# Minibinder variants against a Steroidobacter 2Fe-2S protein

The target was a 2Fe-2S iron-sulfur cluster-binding protein from Steroidobacter.

Target sequence: MTNEEQSGVAVLVVDDAGERRVRLALGDTVLTTLQDANVAVGSVCGGNMSCGTCHVYIELPGVDCERVRSPEETALLEDSRHFRRDRSRLACQVEVTAALAAARIVVAPDE

Starting binder: SLINRIRIALEEEFKGEPVGRKVTEKVMARVYSSDTSGMSREELLHFIAGIIHDHFMEEIGKAKSEEERLKGYRLRKKQILIVKHILLQ

A model of the two together, with the target as the first chain:
């Protein structure tokens, strides 16, 4: 048995196609792992925190995303019509950890 | 052409902003000096977004305050989204 099969976390993901559990690799960004799972999410800048197109909502009990965003990430998100202060994140700025097993990740509407 | 529409849109949206004029000049110079004829609209978008990103890394490095730095991040995003909307509509 290899550690690679045990290094992922199953996370509930919601997009236009519906809701399903997706295995996300620990230690990678949410953006990279969603792309590997063929979830439609924007990445115009390639994950360089430049464009805001990788906008997702991370709904994790006990976590207020306003407290974890950097000022730069907030600046990119807060003028979006789809901004939700308590859950909006740029998927390229979120590391996949075991705690995400309790999360629901919702792809935000296209920018 | 799409390239000319991009130039015009960037010039109009950021007229009166020194950063906006500089980035438009840099985008046009790089596009005209590169062979973009074989690029899909998505490839061209990523190419131009990279140019805008690199320019603002320089300008953000020159910022003298947090307010000026965050304005740079907002302007960069706005410019990339203008290009996206032209190319992907």
């Amino acid at each position: 048995m290899t550690n690679e099969e045990q290094s992922g976390v199953a996370v509930l993901v919601v997009d236009d196609a519906g809701e399903r559990r997706v295995r996300l690799a620990l230690g990678d960004t949410v953006l990279t792992t969603l792309q590997d799972a063929n979830v439609a999410v924007g990445s115009v800048c390639g994950g360089n925190m430049s464009c805001g197109t990788c906008h997702v909502y991370i709904e994790l009990p006990g976590v207020d995303c306003e407290r974890v965003r950097s000022p730069e990430e907030t600046a990119l998100l807060e003028d979006s019509r789809h901004f939700r202060r308590d859950r909006s994140r740029l998927a390229c700025q979120v590391e996949v950890t075991a705690a995400l097993a309790a999360a629901r990740i919702v792809v935000a509407p296209d920018e | 052409s799409l390239i000319n529409r991009i130039r015009i849109a960037l010039e109009e949206e950021f007229k009166g902003e020194p950063v906006g004029r500089k980035v438009t000049e840099k985008v046009m110079a790089r596009v005209y000096s590169s062979d973009t004829s074989g690029m899909s609209r998505e490839e061209l978008l990523h190419f131009i977004a990279g140019i805008i990103h690199d320019h603002f890394m320089e300008e953000i490095g020159k910022a003298k305050s947090e307010e000026e730095r965050l304005k740079g991040y907002r302007l960069r995003k706005k410019q990339i989204l203008i290009v996206k909307h032209i190319l992907l509509q």

All structures here were predicted, and every binding outcome was computed from them rather than measured.

## Helix 4 and the target's acidic residues

The first variant combined Y73N and K84D in binder helix 4, and the modelled interface deteriorated sharply. In the starting design, which served as the reference, Y73 lay against target E72, while K84 touched target T53 and formed a salt bridge with D110. The variant could not be placed reliably. Losing the aromatic ring or setting an acid opposite another acid could each have contributed.

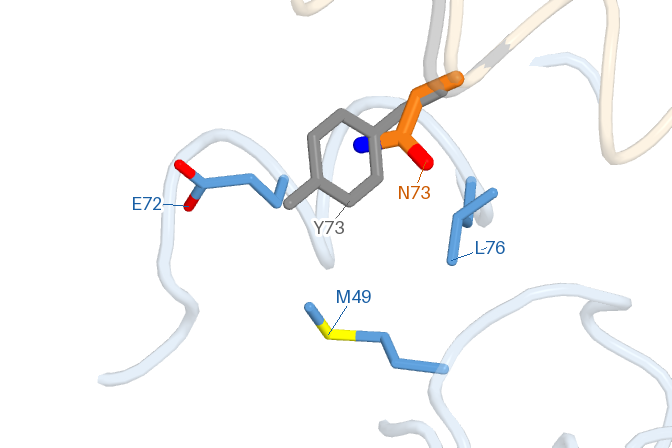
Y73N overlaid on the earlier pose, with the old side chain in gray, the new one in orange and target M49, E72 and L76 in blue. In every panel, a dashed line is a polar contact in that particular model; some don't hold up in repeat predictions, and the text doesn't count them.

With K77E and K84M, predicted binding was essentially unchanged. The binder, however, adopted another pose. K77 had contacted target C51, L76 and D79, whereas E77 met target V68 and paired with R89, and M84 settled against target L60, P61, V63 and A99. The tie therefore said little about what the original site tolerated, and neither mutation was kept.

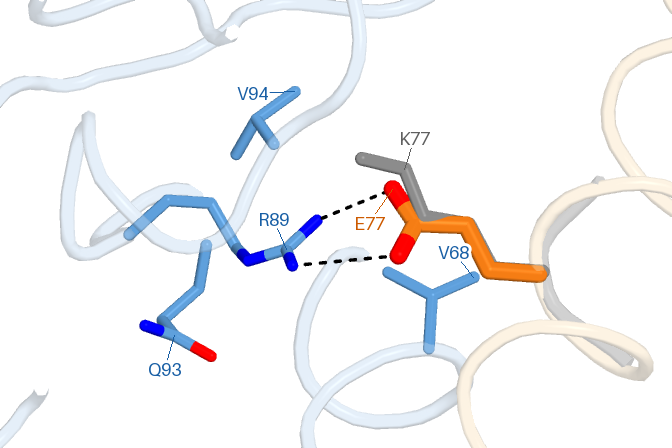
K77E with the old binder overlaid on the new pose, near target V68, R89, Q93 and V94.

The pairing of L45F in helix 3 with R74E in helix 4 came out far behind in the prediction. L45 had rested on target V44, and R74 had touched target A75 and formed a salt bridge with E78. No dependable pose emerged. Repulsion from the reversed charge was plausible, but its effect could not be separated from that of the bulkier phenylalanine.

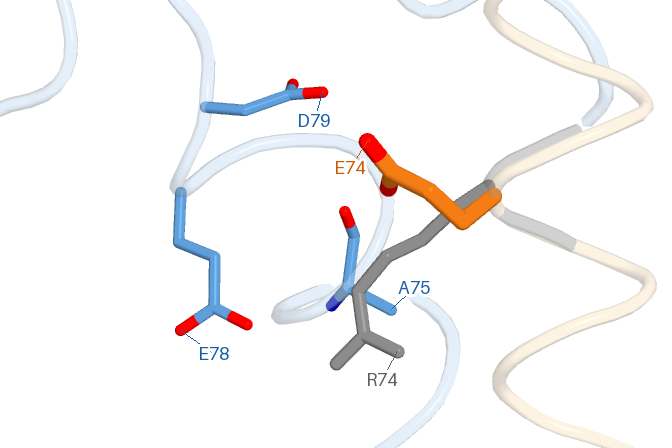
R74E overlaid on the earlier pose, beside target A75, E78 and D79.

R74K and K77R together improved the modelled interface. K74 formed salt bridges with both target E78 and D79, where the arginine had paired only with E78. R77 kept the hydrogen bond to the backbone of target L76, lost contact with C51 and moved its salt bridge from D79 to E111. The two positions now engaged three acids instead of two, a likely source of the gain. This variant became the reference.

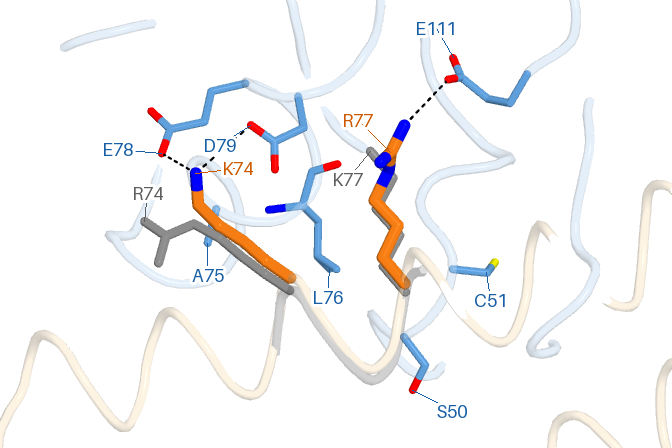
R74K and K77R among target C51, A75, L76, E78, D79 and E111.

R77Y greatly reduced predicted binding. The arginine had linked the backbone of target L76 with the charge of E111, and with tyrosine the binder's placement became uncertain. A neutral, rigid ring presumably could not replace a flexible cation with several hydrogen-bond donors.

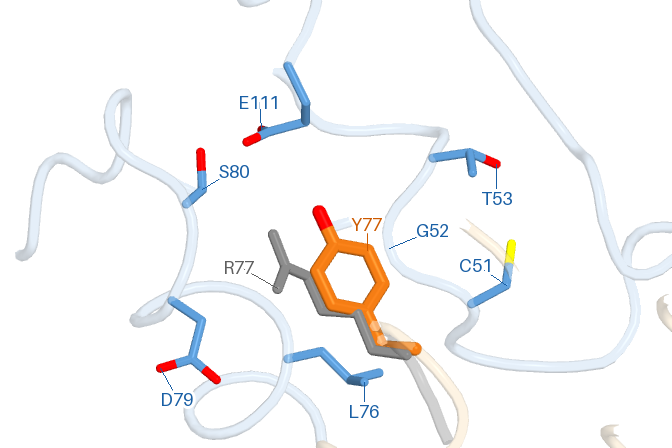
R77Y near target C51, L76, D79 and E111.

A variant carrying R77V and L81I was predicted to bind worse. V77 touched target G52 and L76 but made neither the arginine's hydrogen bond nor its salt bridge. I81 lay against target E111, as the leucine had. Binder H53 and I80 also lost their contacts with target S50. The missing polar bonds at position 77 seemed the likelier cause, though the mutations were not separated.

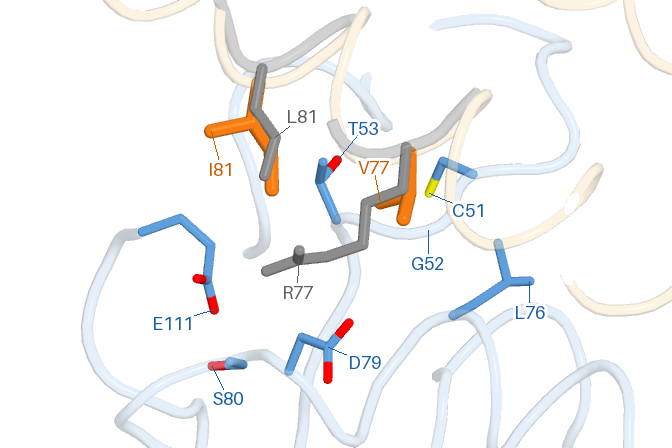
R77V and L81I with target G52, L76, D79 and E111.

L81F on its own came out behind the reference in the prediction. The ring retained the leucine's contact with target E111 and also reached G52 and T53, while binder H53, Y73 and R76 picked up contacts too. These additions did not explain the decline.

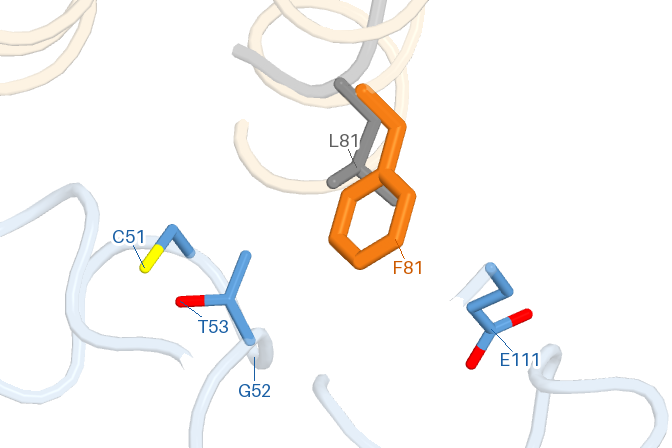
L81F beside target C51, G52, T53 and E111.

## The target's S50 loop and E72 helix

When H53Y in helix 3 was combined with R69T in helix 4, the modelled interface deteriorated. Y53 leaned on target N48 and S50 but lacked the histidine's hydrogen bond to S50. The short, neutral T69 made no lasting contact, giving up the salt bridge to target E72. Either lost polar interaction could have mattered.

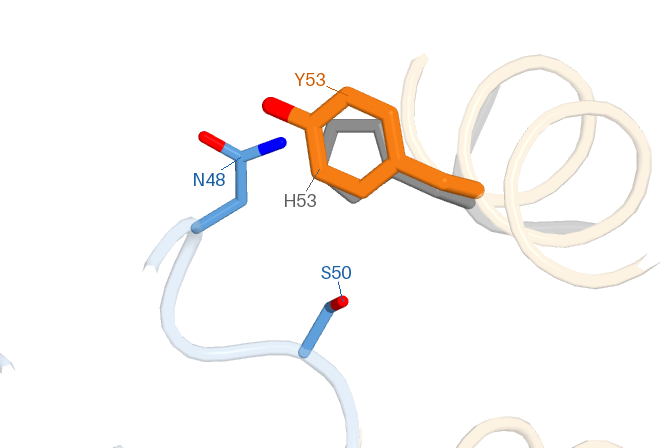
H53Y next to target N48 and S50.

H53N with K84R also reduced predicted binding. The asparagine failed to maintain the hydrogen bond to target S50. R84 still paired with target D110, but no longer lay against V44 and T53 as the lysine had. Preserving the charge had not preserved the packing, although the share of each mutation remained unknown.

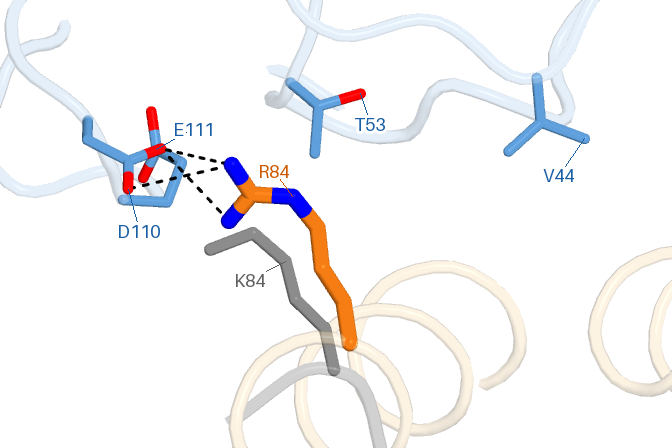
K84R with target V44, T53, D110 and E111.

The single mutation Y73W was predicted to bind worse. The tyrosine had touched target E72, and the larger indole spread across M49, E72 and L76. The contacts offered no clear reason for the loss. As with L81F, a bigger side chain reached more of the target without benefit.

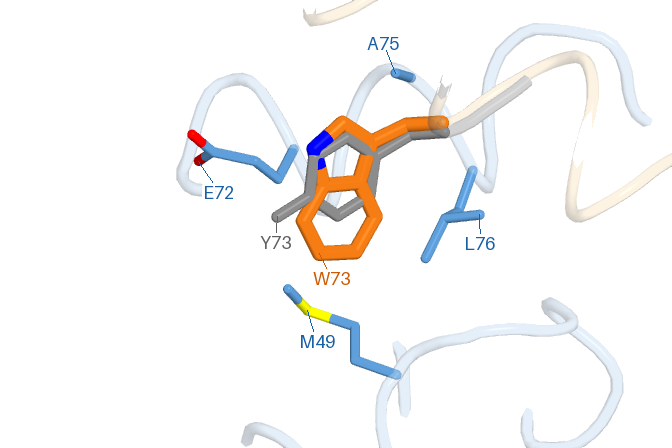
Y73W among target M49, E72, A75 and L76.

R69P caused a large drop in predicted binding. The arginine's salt bridge to target E72 was no longer possible, and no reliable pose was found. Proline also lacks the backbone amide hydrogen used in helical bonding, so it may have disturbed helix 4. That would fit the smaller decline of the variant containing R69T.

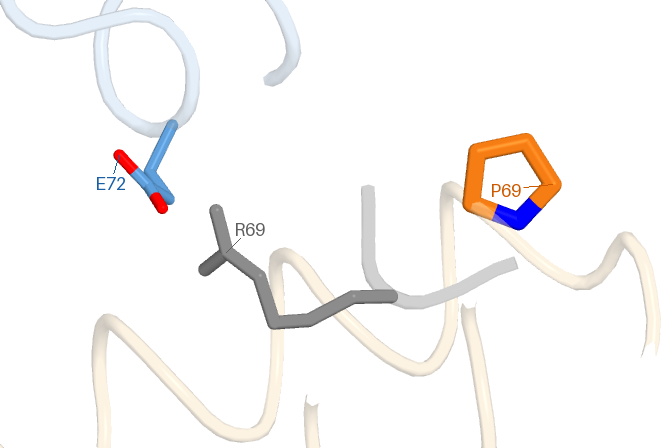
R69P opposite target E72.

## Contacts around target D79 and V44

H53D and K74M together fell far behind in the prediction. D53 still hydrogen-bonded to target S50, but M74 only touched target D79, with the salt bridges to E78 and D79 gone. Binder R77 and K78 paired with target D79 instead, without making up the difference. Removing a cation and adding an anion probably both sat poorly with this acidic surface.

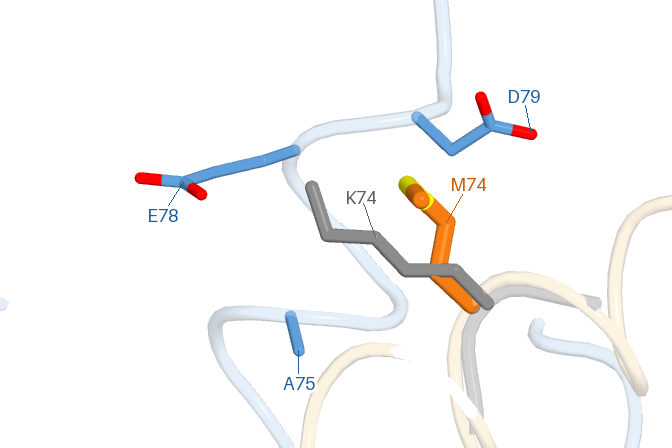
K74M beside target A75, E78 and D79.

Predicted binding was reduced by L45I with R77V. I45 kept the leucine's contact with target V44. V77 lay against target C51 and L76, again without the hydrogen bond to L76 or the salt bridge to E111. Two declines sharing R77V suggested that nonpolar contact there was a poor substitute, although each included a second mutation.

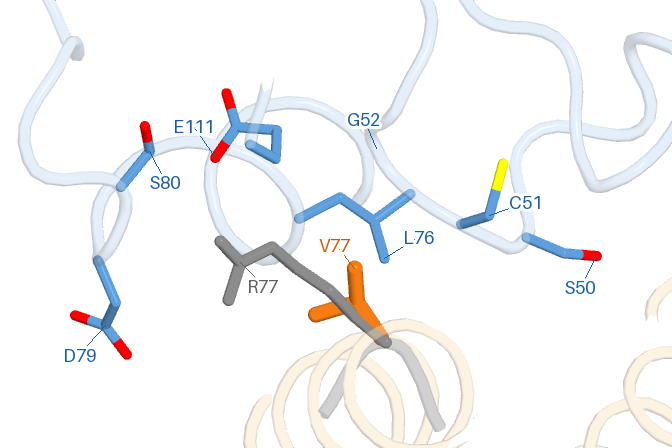
R77V near target C51, L76, D79 and E111.

G72L and L88R, both in helix 4, came out ahead in the prediction. Neither original residue had a persistent target contact. L72 still had none, R88 only grazed target V44, and binder H53 regained contact with target N48. These small changes did not readily explain the gain. Leucine may have steadied the helix better than glycine, or the extra positive charge may have suited the acidic target. Both mutations joined R74K and R77R in the new reference.

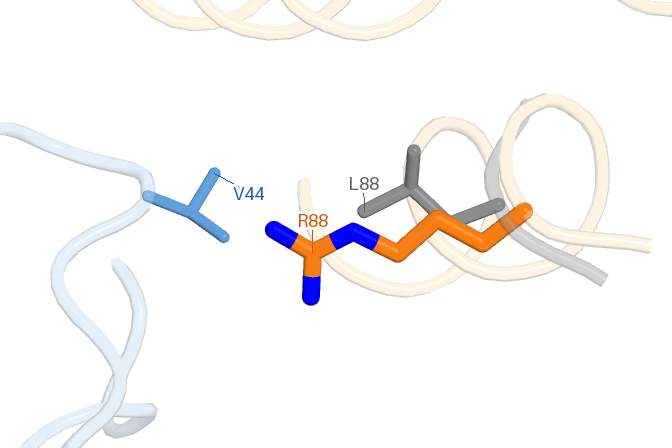
L88R near target V44.

With H53L and K74W, the modelled interface deteriorated severely. H53 had touched target N48 and hydrogen-bonded to S50, while K74 had bridged target E78 and D79. The new side chains could not reproduce those polar bonds, and the pose was too uncertain to interpret. Every variant that removed the positive charge at binder position 74 had fared very badly, though always alongside another mutation.

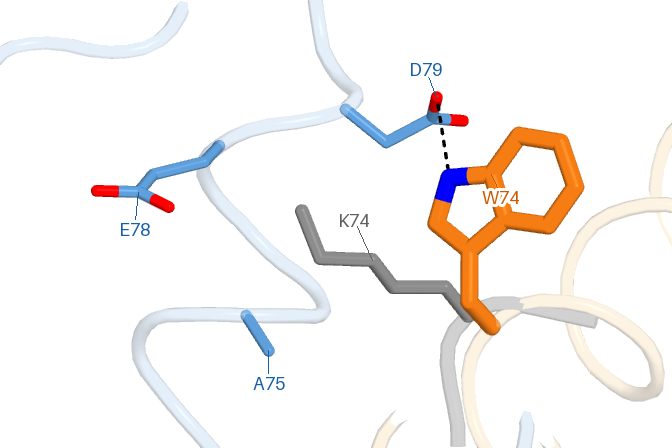
K74W with target A75, E78 and D79.

## The target's loop from V44 to T53, and the binder's periphery

The combination of L45V and I80F was predicted to bind much worse. V45 still met target V44. I80 had rested on target S50 and C51, whereas F80 contacted V44, C51 and T53, and binder K84 lost its own contact with T53. The ring may have crowded this loop, but the smaller side chain at position 45 could also have contributed.

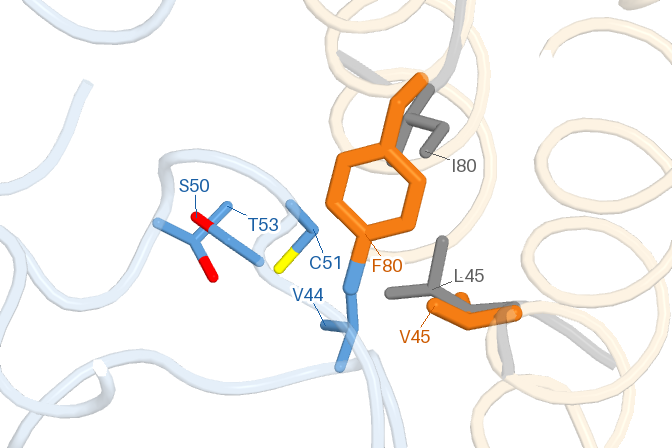
L45V and I80F against target V44, S50, C51 and T53.

Y73L with K84Y trailed the reference in the prediction. L73 kept the contact with target E72. Y84 lay against target V44, T53 and D110, replacing the lysine's salt bridge to D110 with a hydrogen bond, and binder R88 took up the pairing with that acid. The cost may have come from the lost charge at position 84, the lost ring at 73, or both.

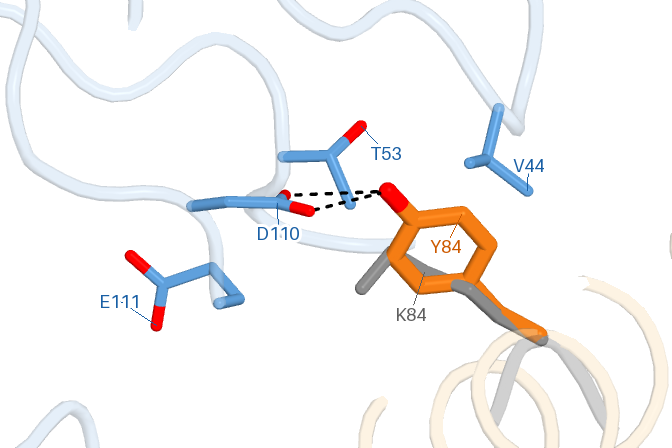
K84Y among target V44, T53, D110 and E111.

R76M, alone in helix 4, improved predicted binding. Methionine stayed against target S50 but gave up the arginine's hydrogen bond to the backbone of M49. Binder Y73 gained contact with target L76, while binder H53 left target N48 and exchanged its hydrogen bond to S50 for simple packing. A neutral, flexible side chain may have been easier to bury against this uncharged loop than arginine, which is costly to strip of water. The mutation was carried into the reference.

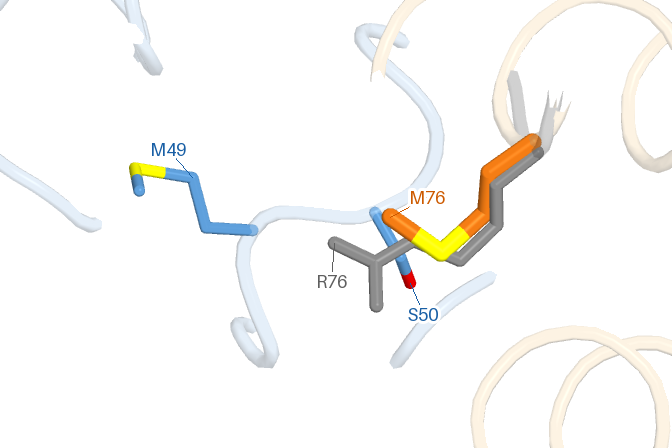
R76M beside target M49 and S50.

S1N, in the loop at the binder's N terminus, left predicted binding about the same. Neither serine nor asparagine made a sustained contact with the target, and the reference was retained.

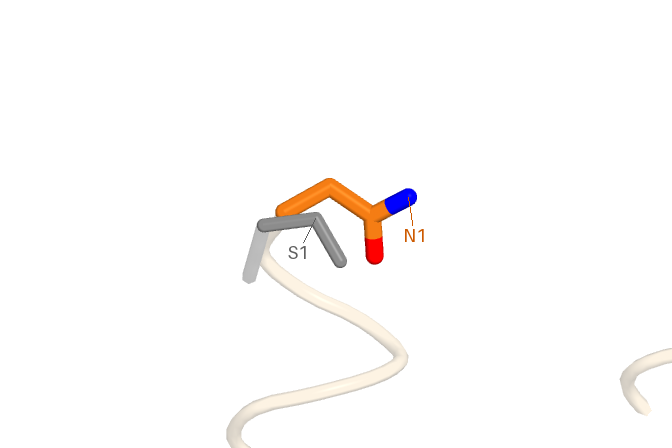
S1N on the binder, with no target residue close enough to be drawn.

## What the predictions favor at this site

The best design carried G72L, R74K, R76M, K77R and L88R, and was predicted to bind far better than the starting binder, with a confidently modelled interface.

Final binder: SLINRIRIALEEEFKGEPVGRKVTEKVMARVYSSDTSGMSREELLHFIAGIIHDHFMEEIGKAKSEEERLKLYKLMRKQILIVKHILRQ

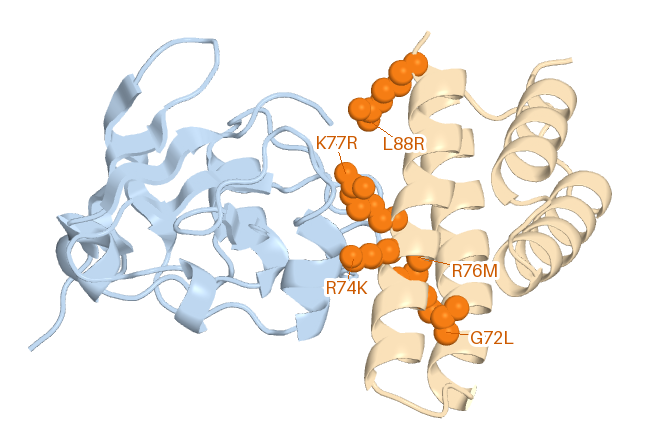
The whole final complex, with the target in pale blue, the binder in pale orange and the side chains that differ from the start as orange spheres.

The predictions favored a row of cations on binder helix 4, matched to the target's acids: R69 to E72, K74 to E78 and D79, R77 to E111, and K84 to D110. The choice of cation mattered, since lysine at 74 with arginine at 77 outperformed the reverse arrangement. Binder R77 also hydrogen-bonded to the target backbone at L76. Binder H46 and H85 did likewise at V44 and E111, but were never varied.

Around those charges, the preferred packing came mostly from medium-sized side chains: binder L45 on target V44, H53 and M76 on S50, I80 on S50 and C51, and L81 on E111. Binder L70 and Y73 covered the target helix from P71 to L76. Positive charge was not favored everywhere, as methionine did better than arginine at binder position 76. L72 and R88 helped as a pair despite little direct contact.

The predictions argued against removing or reversing the salt-bridging charges, placing proline at binder position 69, and introducing larger aromatic rings at 73, 77, 81 and possibly 80. Several variants touched more of the target yet were predicted to bind worse, so matched charge and suitable size appeared to be better guides than added contact.